# Fitting a nanobody to a lasso peptide biosynthesis B2 protein

This site mixes greasy surface with positive charge. Leucine, valine and phenylalanine side chains lie among several arginines, so a binder has to cover the nonpolar surface without stranding charged groups away from water or a partner. The target is the lasso peptide biosynthesis B2 protein of Parasphingorhabdus sp., possibly a single domain of it, and the binder is a 119-residue nanobody.

Target: MGIENMQLKKGLSLLGRIWRLPWQKKLLLTEALIWLTIARIAHMILPFRHFIKVYGVVNQSSPQSVGQDISFLASGICTSIMRVAAVLPFETRCLPQSFAAQMMLSRRRISTTTYLGVHKDRKQRYSGISGSVAHAWVRVGEKIVIGGDTASDFTPVAQYSRSE

Starting nanobody: QVQLAETGGGLVQPGGARTLSCAASESLLNLLIVGWYRQAPGKPRELVAEINLAGDTNYGDSLKGRFTISRDNAANTVNLQMNNLAPEDTALYYCNAIALYYEDLVGYWGQGTQVTVSS

Modelled complex:
């Protein structure tokens, strides 16, 4: 029994759980899959400057206070993105996840702030070690909904806000 | 790929002033940090100054107060104003830019411009 058999068994269990979900959550997972795939392809082909406007206006900030219904909806959307990202056969890092989140949150007219940061340790920034050099995270209201688990290791150097 | 071109180097008398300019082949709005580094003969390369997209600046420990970094988004340049130059400021000055390219932070260096402070 190799790693491939464990991956297959995990895939079948996930499919079973997906079949049992309410229709609305199935739609969220499908939408997340579409946007993560689009984000992956776009980030492979196009420079960052083509995506910068998706994140909104530079040096702007979204409201810190939002209604509980908006906060709950935003968390559900971003949880769906992270769930799909965890099972994809290709690596989907914080920037593609932030792109997908922005597309899905904008469809629901939810205002966001997206941060881009560089590692606090300058040696990490110039070492060429991928994945430890930059981070993106997304805030809705007071809550970081994408990328919050490691954001403290990074210094924000840019922020963008999309007001809805 | 970002290309960086430094200008403004040359011979300067002690106490003099000079402005270095770094022109980028790509919009500065796509560069997360742009900065100046210098390397004197026999010494390691050190940070002189850097400026991020938000306009926040950071200066090397021994250089604060004499050097000022600024960005000109219209001219697409990052400038280093150096005042009260001394012989210890003699070095090769490099422009560095850090851009987010293809999910990674990518550093680009210019070829450098020599500043020589002599009596």
């Amino acid at each position: 029994m190799g790693i491939e058999n464990m991956q297959l068994k995990k895939g079948l269990s996930l499919l079973g759980r997906i079949w049992r979900l309410p229709w609305q959550k199935k739609l969220l997972l499908t939408e997340a899959l579409i946007w993560l795939t689009i984000a992956r392809i776009a980030h492979m082909i196009l420079p960052f400057r083509h995506f910068i406007k998706v994140y909104g206006v530079v040096n702007q900030s979204s409201p810190q206070s939002v209604g509980q219904d908006i906060s709950f909806l935003a968390s559900g959307i971003c949880t769906s993105i992270m769930r799909v990202a965890a099972v994809l056969p290709f690596e989907t890092r914080c920037l593609p996840q932030s792109f997908a989140a922005q597309m899905m949150l904008s469809r629901r007219r939810i205002s966001t702030t997206t941060y881009l940061g560089v590692h606090k340790d300058r040696k990490q920034r110039y070492s060429g070690i991928s994945g430890s050099v930059a981070h993106a995270w997304v805030r809705v209201g007071e809550k970081i909904v994408i990328g919050g688990d490691t954001a403290s290791d990074f210094t924000p150097v840019a922020q963008y806000s999309r007001s809805e | 790929q970002v290309q960086l071109a430094e200008t403004g180097g040359g011979l300067v008398q002690p106490g003099g002033a000079r402005t270095l300019s770094c022109a980028a082949s790509e919009s500065l709005l796509n560069l997360l940090i742009v900065g100046w580094y210098r390397q004197a003969p026999g010494k390691p390369r050190e940070l002189v100054a850097e400026i991020n997209l938000a306009g926040d600046t950071n200066y090397g420990d021994s250089l604060k107060g004499r050097f000022t970094i600024s960005r000109d988004n219209a001219a697409n340049t990052v400038n280093l104003q150096m005042n009260n130059l001394a012989p210890e400021d003699t070095a090769l000055y490099y422009c560095n830019a850090i851009a987010l390219y293809y999910e990674d932070l990518v550093g680009y260096w210019g070829q450098g411009t020599q500043v020589t402070v002599s009596s």

All complexes here are predicted, and every effect on binding is computed from them rather than measured. Each variant is built on and compared with the reference, the best design so far. Numbering is sequential along each chain, with no antibody scheme, and mutations always refer to the binder.

## 1. L32F/Y102D

The L32F/Y102D change seems to hurt predicted binding. In the reference, CDR1 residue L32 rests on the target's strand residues L116 and V157, while Y102 in CDR3 lies against the target's helical H43 and M44. The variant has no reliable pose. A ring may crowd the first site, or a carboxylate may suit the second poorly.

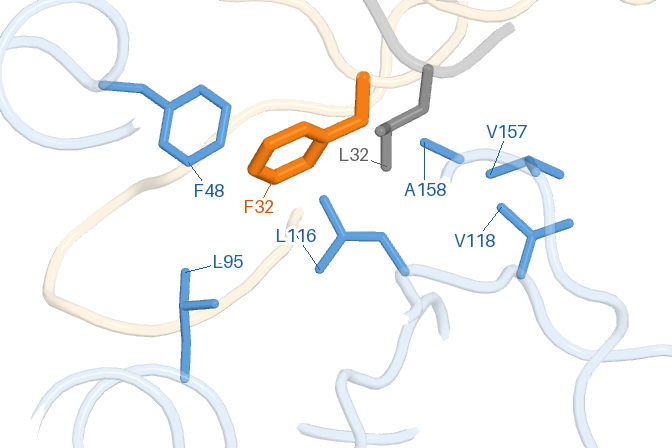
L32F near target L116, V118 and V157, with the old side chain gray, the new one orange and target residues blue. The close-ups each come from a single predicted structure, whose polar contacts are dashed; only those that persist from model to model count as bonds in the text.

## 2. L32Y/Y102W

Next is L32Y/Y102W, and the verdict is a predicted loss. Both side chains grow, and the model cannot place the binder with confidence. Position 102 stays aromatic this time, so suspicion falls on a ring replacing L32 beside target L116 and V157, although tryptophan could also be too large.

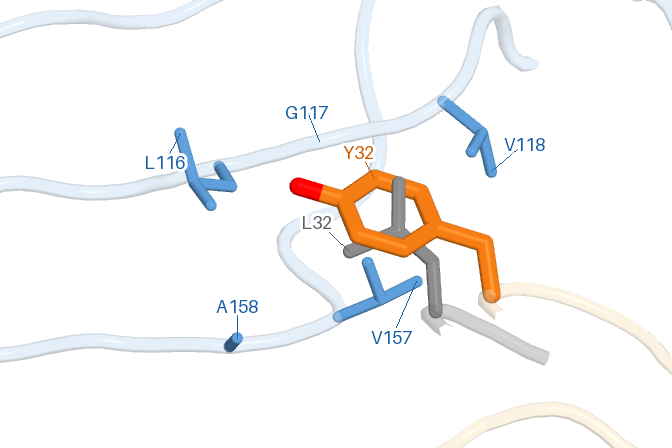
L32Y with target L116, V118 and V157.

## 3. A54E/N96G

With A54E/N96G, the nanobody is predicted to be a looser binder than the reference. A54 in CDR2 only grazes target N59, and N96 at the base of CDR3 makes no lasting contact. The variant's pose is uncertain, and the old contacts do not explain the loss. An unpaired charge or a floppier loop might be responsible.

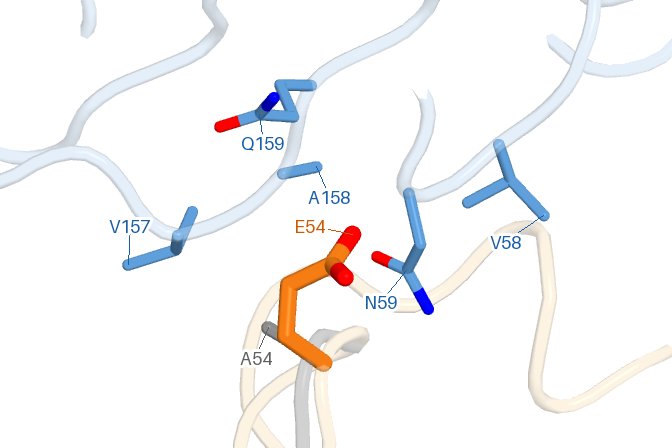
A54E, laid onto the reference pose, near target V58, N59 and V157.

## 4. L29Y/N30R

Should L29Y/N30R be adopted, the target is expected to be held more weakly. In CDR1, L29 has no steady partner, but N30 leans on target R49. No trustworthy pose emerges. An arginine at 30 would face another positive charge, making repulsion a plausible cause, though the tyrosine may contribute.

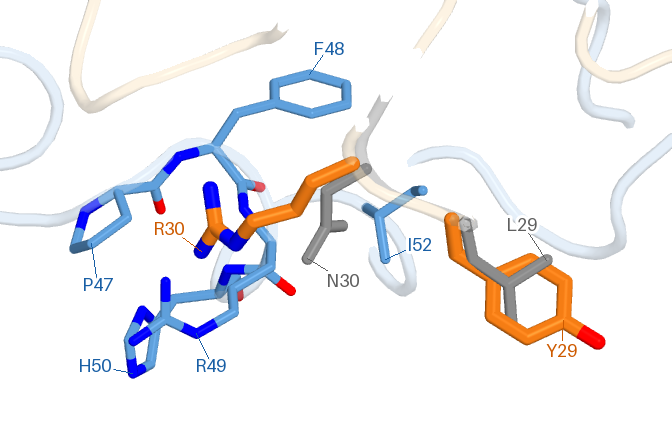
N30R and L29Y, laid onto the reference pose, near target F48, R49 and H50.

## 5. L32T/L53R

L32T/L53R appears to impair modelled binding. Threonine offers less nonpolar surface than L32 does to target L116 and V157. Arginine puts a charge in CDR2, where L53 just brushes target Y160. Either could be costly, and the pose is too doubtful to say which.

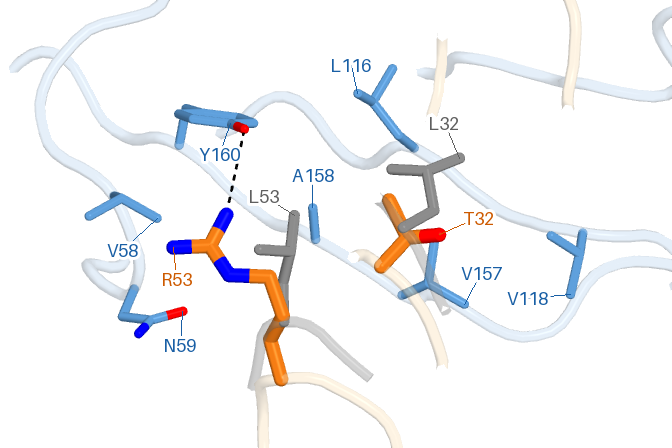
L32T and L53R with target L116, V157, A158 and Y160.

## 6. N30D/D104Q

The N30D/D104Q variant is a stronger predicted binder than the reference. D30 keeps the contact with target R49 and adds a salt bridge to it. In CDR3, Q104 still touches target R93 but gives up the aspartate's salt bridge there and its hydrogen bond to target S130. Since position 104 loses interactions, the new charge pair is the likelier source of the gain. This variant becomes the reference.

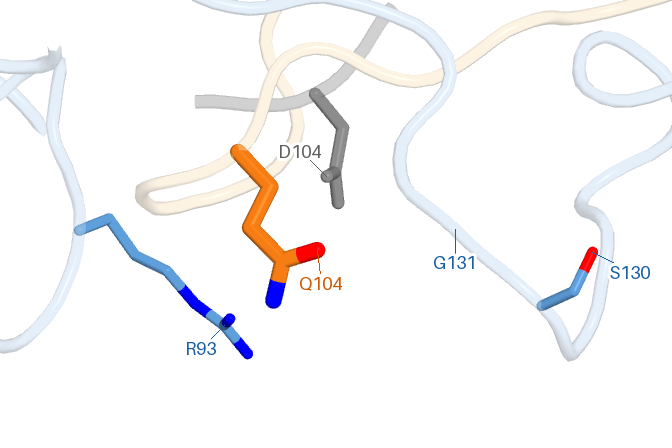
D104Q with target R93, S130 and G131.

## 7. L29E/D30N/L53I

The L29E/D30N/L53I change seems to weaken computed binding. N30 hydrogen-bonds to the backbone of target R49 but cannot keep the salt bridge, and E29 sits too loosely by target F48 and R49 to replace it. L53 had settled against F48, whereas I53 only skims target V157, A158 and Y160. Both the lost charge pair and the thinner packing may matter.

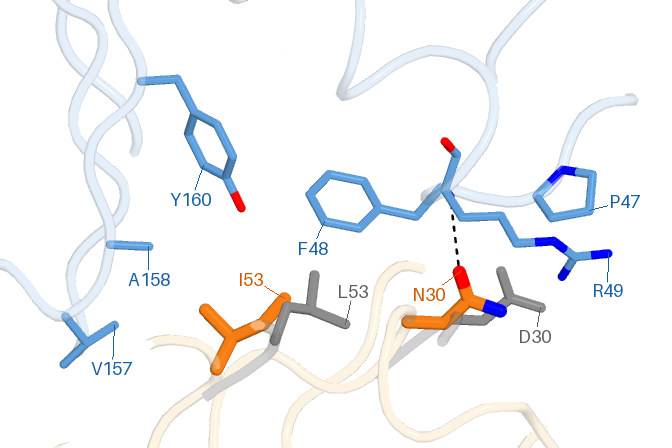
L53I and D30N with target F48, R49, V157 and Y160.

## 8. L29N/E103M/Q104D

For L29N/E103M/Q104D, the verdict is a predicted gain. The restored D104 recovers its salt bridge to target R93 and its hydrogen bond to target S130. M103 gives up the glutamate's salt bridge with target R40 but lies along both R40 and target P96. N29 moves into closer contact with target R49, and D30 adds a hydrogen bond to the backbone of target F48.

The credit cannot be divided, but the charge at 103 looks dispensable in this combination. All three mutations carry forward.

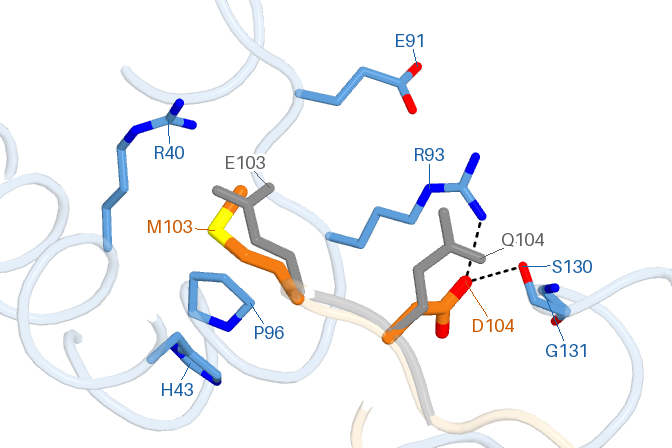
E103M and Q104D with target R40, R93, P96 and S130.

## 9. Y102F/L105F/G107I

With Y102F/L105F/G107I, the nanobody is predicted to bind about as tightly as the reference. All three CDR3 positions gain contact. F102 spreads over target H43 through L46, where Y102 was only glancing off H43. F105 reaches beyond target A134 to L95, L116 and H135, and I107 meets target Y126.

The pose shifts, however: N29 leaves target R49, and D30 loses its hydrogen bonds to the target backbone. Gains in one loop may be cancelled by losses in another. The reference stands.

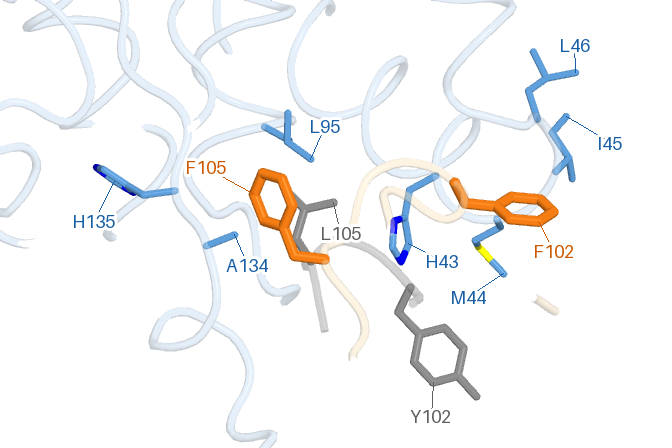
L105F and Y102F with target H43, M44, L95 and A134.

## 10. L32S/L105K

Should L32S/L105K be adopted, the target is expected to be held far more weakly. L32 now covers target F48, L116 and V157, and L105 sits against target A134. The variant yields no dependable pose. A small polar serine and a charged lysine both replace leucines on nonpolar surface, which probably removes burial the complex relies on.

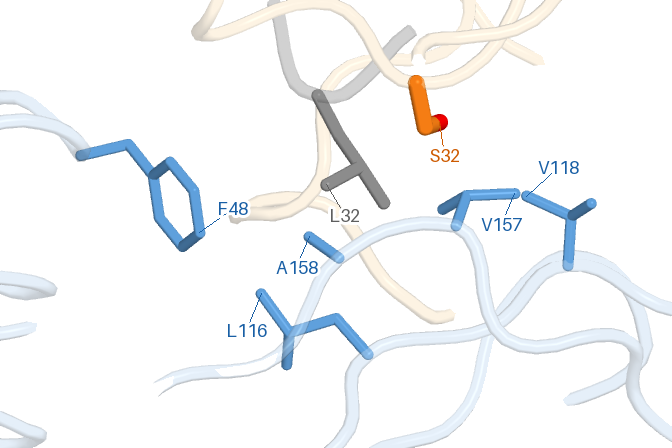
L32S with target F48, L116 and V157.

## 11. D30N/D104N

D30N/D104N appears to impair predicted binding severely. These swaps nearly preserve shape while removing charge. Both salt bridges, to target R49 and R93, disappear along with the hydrogen bonds to the target's F48 and R49 backbone and to S130. The asparagines keep only faint contact, and the binder shifts, drawing L32 off target F48. The carboxylates seem to anchor this pose, though their separate shares are unknown.

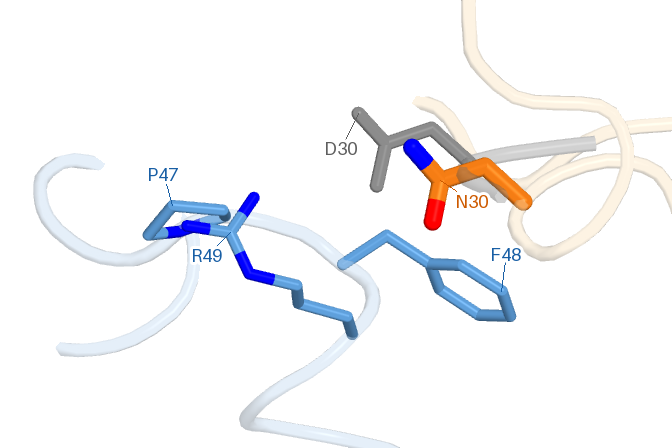
D30N with target P47, F48 and R49.

## 12. L53I/A54L

The L53I/A54L variant is a stronger predicted binder than the reference. The pose shifts and CDR2 engages a target strand. Where A54 hardly reached target V58 and N59, L54 lies along target P156 through Q159. I53 trades the leucine's contact with target F48 for one with A158, and its backbone hydrogen-bonds to target N59. Both new residues form main-chain hydrogen bonds with target V157.

Binder N52, I33 and I98 also gain contacts, with target V157, V118 and Y126 respectively, while CDR1 loses some hold around target R49. I53 made little contact in variant 7, so its fit here may depend on L54. This variant becomes the reference.

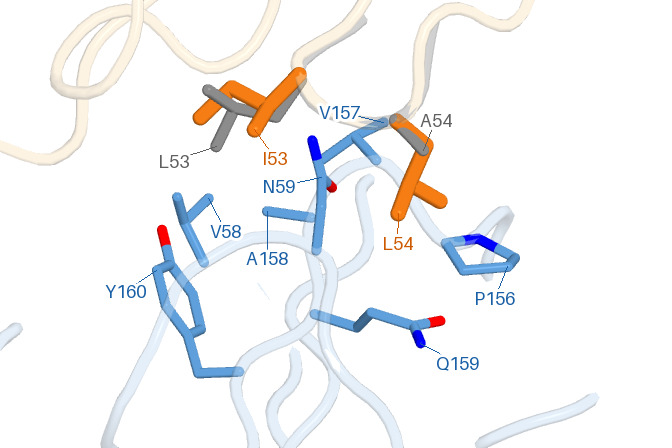
A54L and L53I with target N59 and P156 through Y160, the old binder laid onto the new pose.

## 13. D56L/L105P

The D56L/L105P change seems to hurt predicted binding badly. L105 spans target V118, V133 and A134, but proline reaches only A134 and also constrains the CDR3 backbone. In CDR2, L56 loses the aspartate's slight contact with target P156. The binder moves, separating I33 from target V118 and V157 and breaking the hydrogen bond from I53 to target N59. D30 regains a salt bridge with target R49, which is apparently too little compensation.

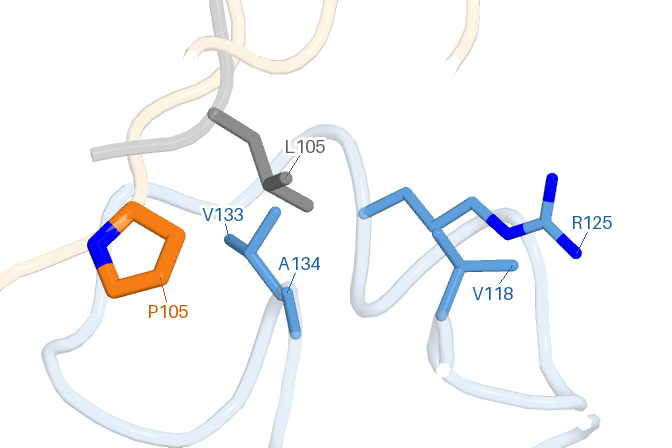
L105P with target V118, V133 and A134.

## 14. N29Y/D30G/L54F

For N29Y/D30G/L54F, the verdict is a large predicted loss. G30 drops away from target R49, although Y29 now touches it. F54 contacts target N59, V157 and A158, but lacks the leucine's reach to P156 and Q159 and its main-chain bond to V157. In the shifted pose, binder I33 and N52 also leave V157. The ring may fit this strand poorly, but the loss of D30 could matter too.

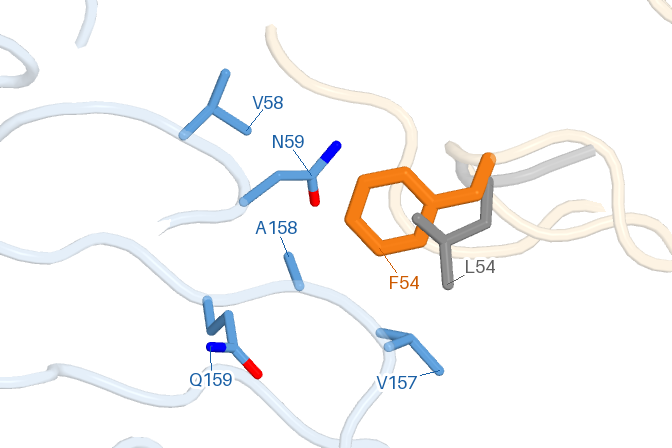
L54F with target N59, V157, A158 and Q159, the old binder laid onto the new pose.

## 15. N52R/I53P/Y101F

With N52R/I53P/Y101F, the nanobody is predicted to be a far looser binder than the reference. R52 still touches target V157, and position 101 has no steady contact before or after. P53 stays on target A158 but loses the backbone hydrogen bonds to target N59 and V157. As the pose moves, L54 loses its own bond to V157, and framework-adjacent E50 its salt bridge to target R125. Proline has no amide hydrogen and restricts the backbone, making it the leading suspect.

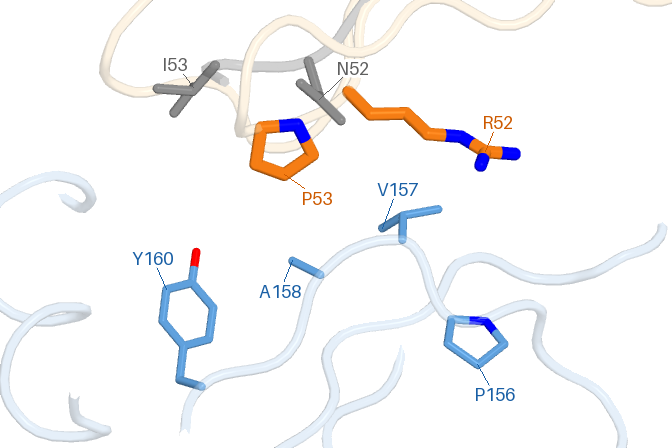
I53P and N52R with target P156, V157 and A158, the old binder laid onto the new pose.

## The resulting design

Variant 12 is the best overall, with a confidently modelled interface and far better predicted binding than the start. It carries L29N, N30D, L53I, A54L and E103M.

Final nanobody: QVQLAETGGGLVQPGGARTLSCAASESLNDLLIVGWYRQAPGKPRELVAEINILGDTNYGDSLKGRFTISRDNAANTVNLQMNNLAPEDTALYYCNAIALYYMDLVGYWGQGTQVTVSS

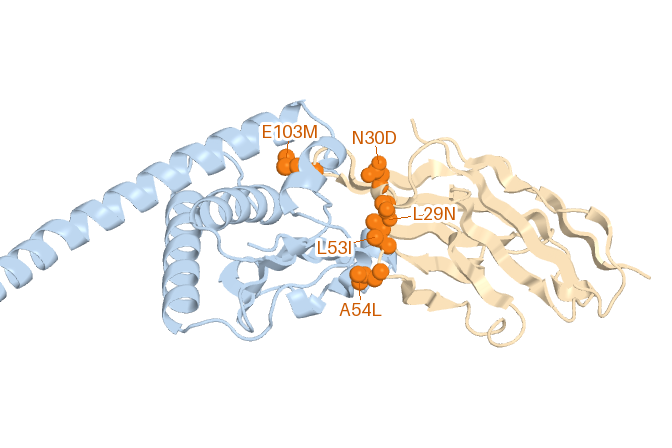
The final complex, with the target pale blue, the binder pale orange and side chains that differ from the start as orange spheres.

## What this target wants

The predictions favor a binder built around the target's V157 strand. Binder I53 and L54 supply aliphatic packing and main-chain hydrogen bonds, with L32, I33 and N52 also meeting V157. In CDR3, they favor nonpolar or aromatic side chains: L100 on target F48 and L95, Y102 on target M44 through P47, M103 on target H43, L105 on target V118, V133 and A134, and I98 on target Y126.

Acidic residues suit the surrounding arginines. Binder E50 pairs with target R122 and R125 in both the starting and final designs, though it is never mutated. Aspartates at 30 and 104 are favored together in the earlier pose, but neither holds a salt bridge in the final one.

The predictions argue against replacing L32 with rings or small polar residues, arginine at 30, lysine or proline at 105, proline at 53, and glutamate or phenylalanine at 54. Each is seen only alongside other mutations, so these cautions are inferences. Extra contact in one loop need not improve predicted binding when it costs another loop its hold.